Q: The target is the bacterial lysozyme inhibitor LprI N-terminal domain-containing protein.

Target sequence: MTLDEAKAEGQRWLDYLDRQKEKSIAIQQLAADRRQGKCDADEGRRRLSAIDDRCSVTVYDGARLAEAVALLIRS

Starting minibinder: SFEEFVLKIFDYQREIIKLLLELEDSEDKEEVIEEVKEVAKEMIEEIIEFYSVFVEGNGSEESGESIIDYDFSKQFAPVLYIILNPD

A: All structures and binding changes here are a computational model's predictions, not observations.

Q: What does F10Y/I82V do to the binder?

A: It is predicted to bind about the same, so the starting sequence remains the working design. Tyrosine at position 10, in the binder's first helix, lies against target L17, Q20 and K21, as phenylalanine does. In the third helix, the smaller V82 keeps target A70 and trades A66 for V69.

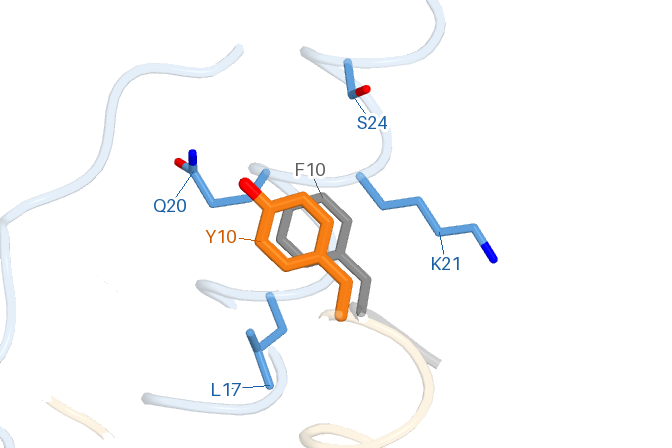
F10Y beside target L17, Q20, K21 and S24, with the old side chain gray, the new one orange and the target's residues blue. Here and below, any dashes link polar atoms that lie close in one sampled model; a bond that most other predictions lack is treated as absent in the text.

Q: What about R14E/Q75H?

A: Predicted binding is essentially unchanged, and neither mutation is kept. In the first helix, R14 forms a salt bridge with target D18. Glutamate puts a like charge near D18, but pairs with target K21 and touches L14. In the third helix, H75 rests against target W13 and Y60 and hydrogen-bonds to the Y60 backbone, where glutamine only grazes the surface. Gains and losses may cancel.

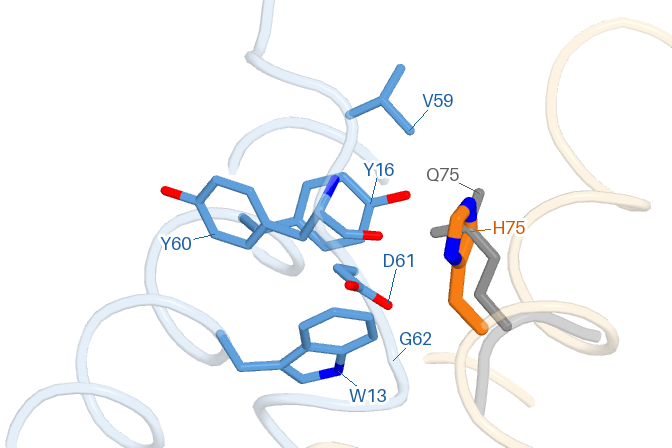
Q75H with target W13, Y16, V59, Y60, D61 and G62.

Q: And R14M/E24P?

A: This design is predicted to bind better and becomes the working design. Both first-helix positions give up salt bridges for nonpolar contact. M14 lies across target L14, L17 and D18, while P24 loses its charge pairing with target K7 but nestles among L3, K7 and L72. Binder K29 also reaches target S75, and binder Q75 hydrogen-bonds to target Y16. Covering those leucines plausibly outweighs the lost salt bridges, though neither mutation can be credited alone.

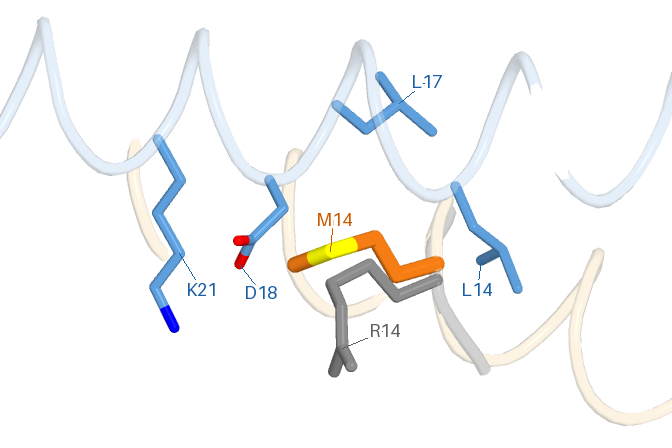
R14M with target L14, L17, D18 and K21.

Q: How does F10Y/F76M fare?

A: It makes no appreciable difference to predicted binding and is set aside. Y10 preserves the ring's contacts. In the third helix, F76 sits against target L65, which methionine only brushes, while binder L23 gains contact with target I73.

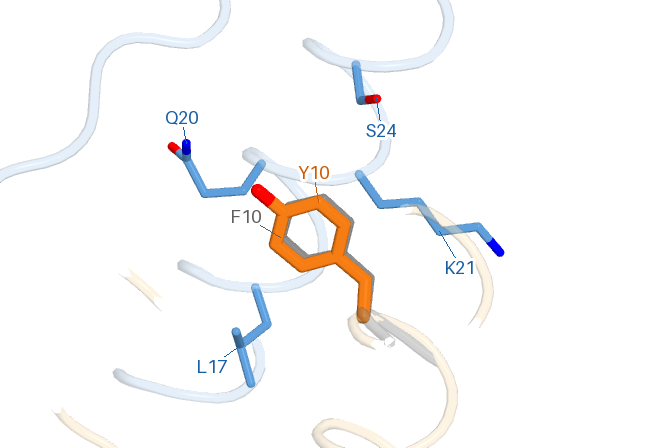
F10Y with target L17, Q20, K21 and S24.

Q: What happens with L21H/Q75V?

A: The design is predicted to bind worse and is dropped. L21, in the first helix, covers target K7, G10 and L14. Histidine hydrogen-bonds to the K7 backbone and touches Q11, but leaves G10 and L14. V75 keeps target W13 and loses Y16, having no side-chain group for that hydrogen bond. A polar ring may suit the patch under position 21 poorly, but either mutation could contribute.

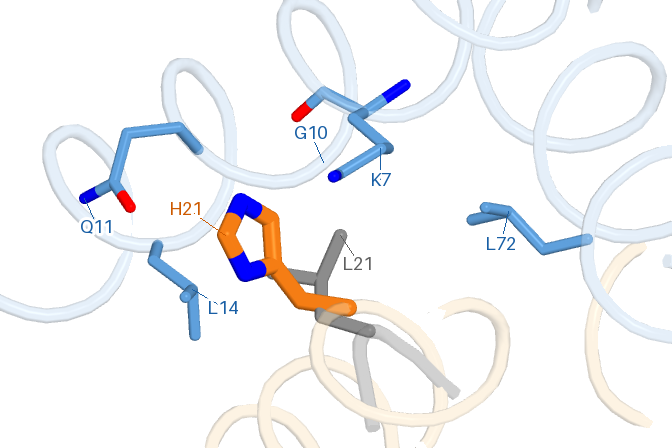
L21H with target K7, G10, Q11, L14 and L72.

Q: And L21M/L23I?

A: Predicted binding holds level, so the working design stays. M21 retains target G10 and L14, exchanging K7 for Q11, which suggests a flexible nonpolar chain can stand in for leucine. Nearby, I23 settles against target L72 and I73, which leucine only skims, without a net benefit.

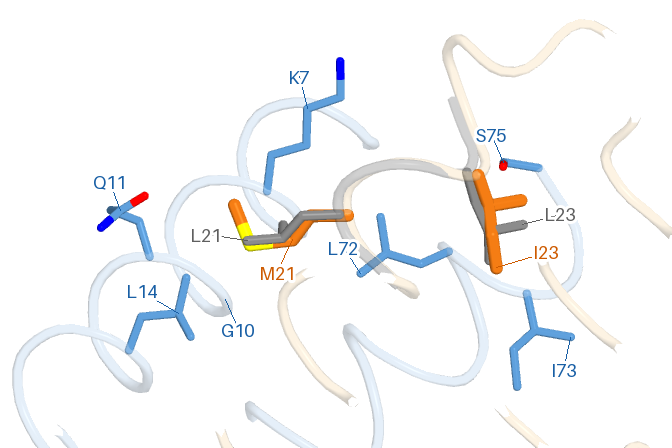
L21M/L23I with target K7, G10, Q11, L14, L72, I73 and S75.

Q: What does F10A/L23Q do?

A: This pair is predicted to bind worse and is not kept. Alanine still touches target K21 but is too short for L17 and Q20. Q23 remains at the fringe, near target L72 and S75. Binder M14 also loses target D18, and binder P24 loses L72. Removing the ring is a likely cost, though its share is not isolated.

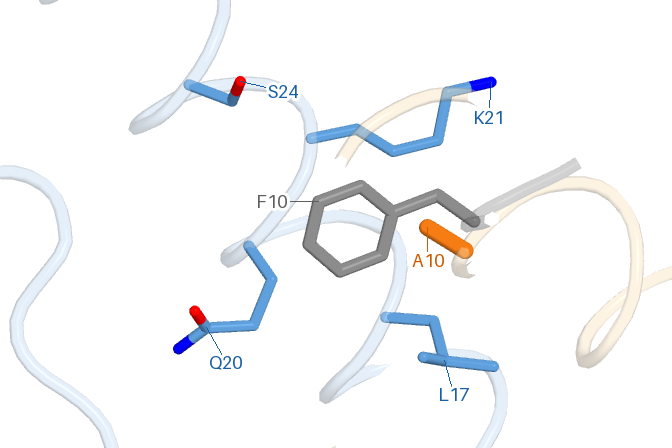
F10A with target L17, Q20, K21 and S24.

Q: What about F10N/L21H?

A: Again the design is predicted to bind worse, and it is discarded. N10 touches target L17 and hydrogen-bonds to its backbone, but abandons Q20 and K21. H21 bonds to the target K7 backbone while leaving G10 and L14. Binder L7 also loses target I25. The new hydrogen bonds apparently cannot replace the broader nonpolar coverage.

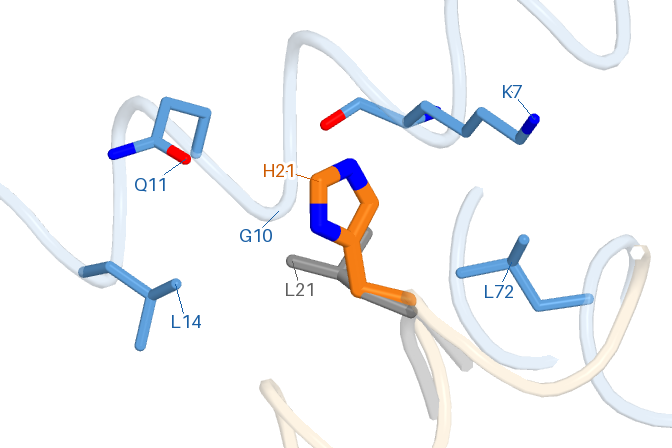
L21H with target K7, G10, Q11, L14 and L72.

Q: And E3D/P86A?

A: It is predicted to bind better, and both mutations join the working design. Near the start of the first helix, D3 keeps glutamate's contact and backbone hydrogen bond with target Q28. In the binder's tail, A86 reaches target I73, whereas proline has no lasting contact. Binder L23 meets I73 too. Better coverage of that isoleucine may explain the gain, but the mutations are not separated.

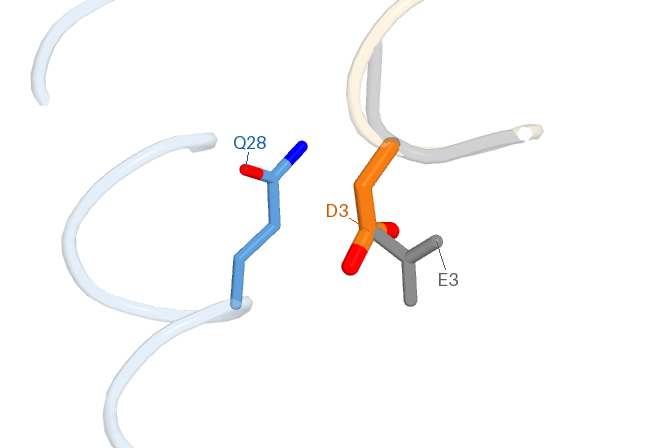
E3D with target Q28.

Q: How does L7I/Y70H fare?

A: The pair is predicted to bind worse, so it is left out. In the first helix, I7 keeps target I25 and adds K21. Binder Y70, in a loop, lies against target Y16 and L17, while histidine makes no stable contact. Binder Q75 also loses target W13 and Y16, and F76 loses L65. The tyrosine may help seat this part of the binder.

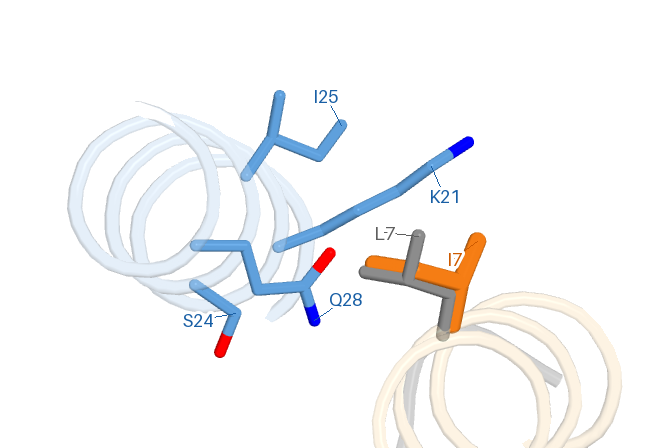
L7I with target K21, S24, I25 and Q28.

Q: What happens with V6D/I33T?

A: This one is predicted to bind much worse and is dropped. V6, in the first helix, only grazes target S24 and Q28, and I33, in the second, only grazes I73. D6 still brushes S24, and T33 has no persistent contact. These small changes hardly explain the drop. Polar replacements might disturb the binder's own packing, and binder D3 does lose its hydrogen bond to target Q28.

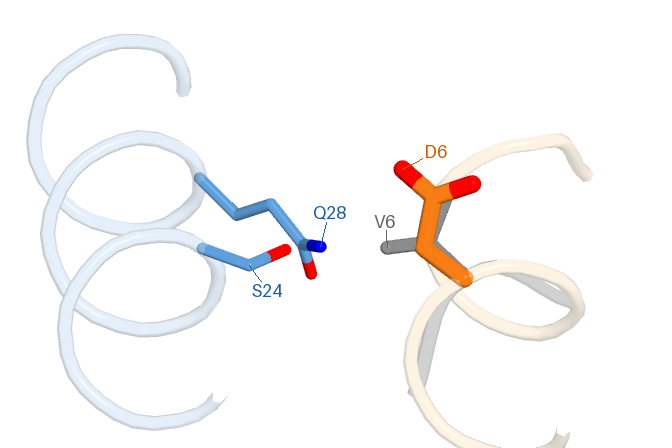
V6D with target S24 and Q28.

Q: What does F10Y/F76M do now that the working design carries E3D/P86A?

A: Once more it is predicted to bind about the same, and it is not adopted. Y10 keeps the ring's contacts, and M76 loosens against target L65. Binder Q75 loses its hydrogen bond to target Y16 while binder L20 gains I73, with no evident net effect.

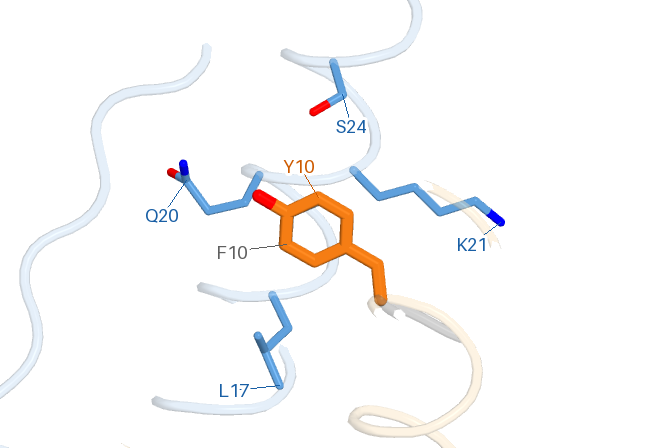
F10Y with target L17, Q20, K21 and S24.

Q: And F10M/L20W?

A: The design is predicted to bind far worse and is discarded. M10 keeps target Q20 and K21 but loses L17, as does binder Q13. In the first helix, W20 touches target V69 just as leucine does, adding bulk without a new partner. Hydrogen bonds to target Q28 and Y16 disappear, perhaps because the large ring shifts the fit.

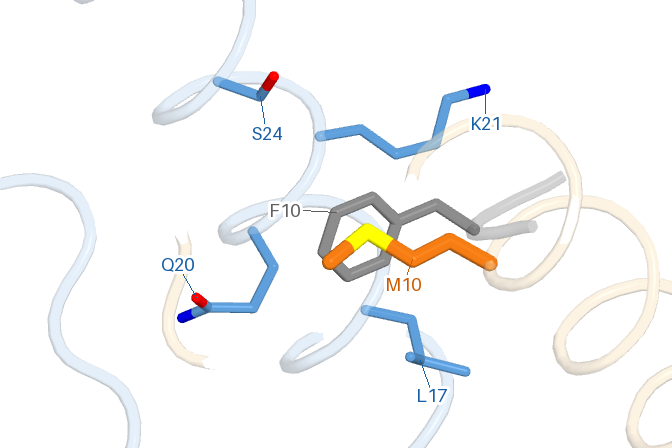
F10M with target L17, Q20, K21 and S24.

Q: What about F10Y/P78K?

A: Predicted binding stays much as it is, and so does the working design. Y10 again matches phenylalanine's contacts. In the third helix, K78 leans on target A66, which proline hardly reaches, but binder V79 loses A66, so one contact may simply replace the other.

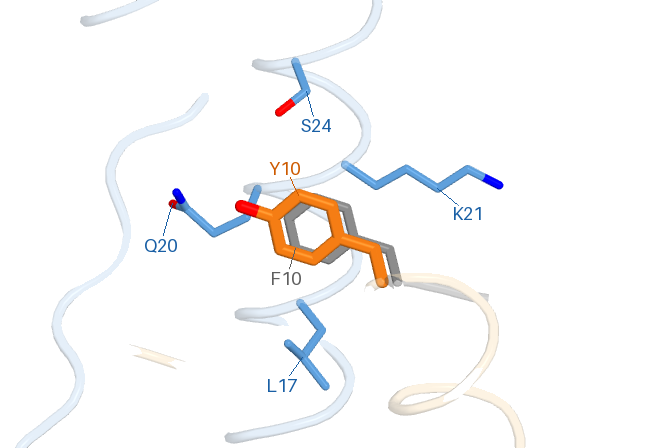
F10Y with target L17, Q20, K21 and S24.

Q: How does L20W/I68S fare?

A: It is predicted to bind much worse and is set aside. W20 still meets target V69, and binder I82 loses A70. Neither isoleucine nor serine at loop position 68 holds a target contact. The contacts explain little, but two large drops involving L20W suggest tryptophan is too bulky here, although it never appears alone.

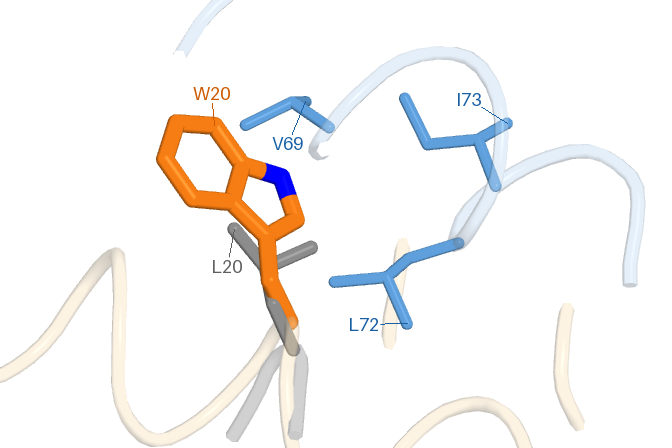
L20W with target V69, L72 and I73.

Q: And I17Q/L21W?

A: This pair is predicted to bind far worse and is not kept. I17, in the first helix, covers target G10 and L14, and glutamine leaves both for W13. W21 keeps target K7 but trades G10 for Q11. Binder Q75 also loses target W13 and Y16. Glycine has no side chain and lets a helix approach closely, so a polar residue and a bulky ring may spoil a snug fit.

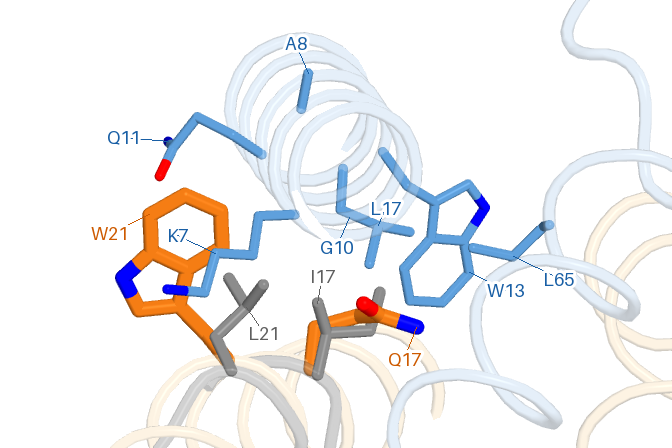
I17Q/L21W with target K7, A8, G10, Q11, W13, L17 and L65.

Q: What does F10Y/Q75P do?

A: It is predicted to bind about equally well, so the working design stands. Y10 keeps its usual partners. P75 only skims target W13, Y60 and G62 and gives up the Y16 hydrogen bond, while binder I17 gains W13 and L20 gains I73. That hydrogen bond therefore seems dispensable.

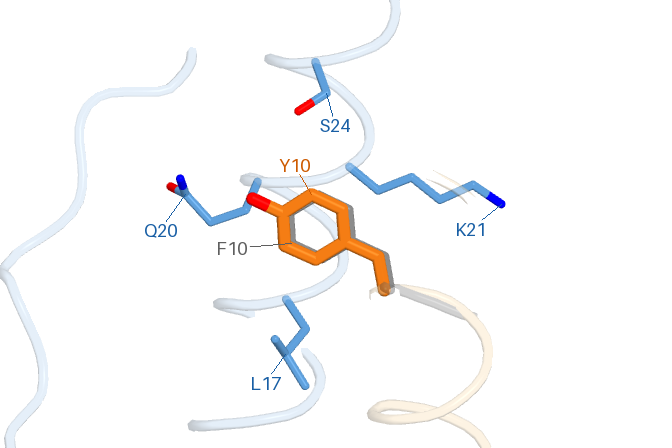
F10Y with target L17, Q20, K21 and S24.

Q: Which design is best overall?

A: The one carrying E3D/R14M/E24P/P86A. It is predicted to bind far better than the start, with a confidently modelled interface.

Final sequence: SFDEFVLKIFDYQMEIIKLLLELPDSEDKEEVIEEVKEVAKEMIEEIIEFYSVFVEGNGSEESGESIIDYDFSKQFAPVLYIILNAD

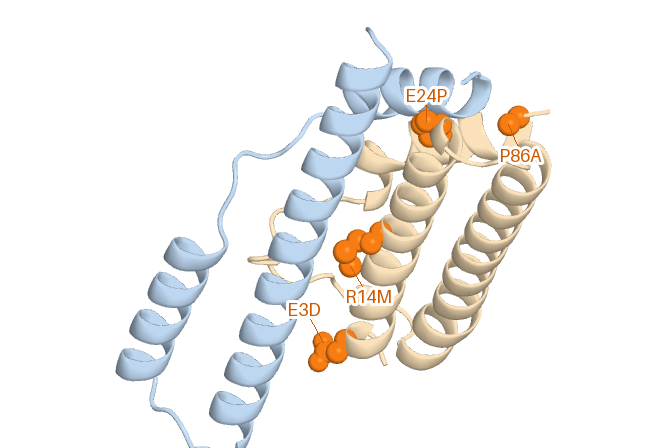
The whole final complex, with the target pale blue, the binder pale orange and side chains that differ from the start as orange spheres.

Q: What does this target want from a binder?

A: The predictions favor broad nonpolar coverage from the binder's first helix, though paired mutations make each position's role an inference. They favor phenylalanine or tyrosine at 10 over target L17, Q20 and K21, methionine at 14 over target L14 and L17, and proline at 24 among target L3, K7 and L72. Medium-sized aliphatic chains suit the middle: isoleucine at 17 and leucine or methionine at 21 around target G10, and leucine at 20 against target V69.

Beyond that helix, the favored design places Y70 against target Y16 and L17, V79 and I82 along target L65 to A70, and A86 on target I73. Binder D3 meets target Q28, while binder D11 and D69 form salt bridges with target K21 and K23. Positions 75, 76 and 78 tolerate some change.

The predictions argue against losing the ring at 10, tryptophan at 20 or 21, polar residues at 17 or 21, and histidine at 70. They also caution against making nonpolar positions such as 6 and 33 polar, even where these scarcely reach the target.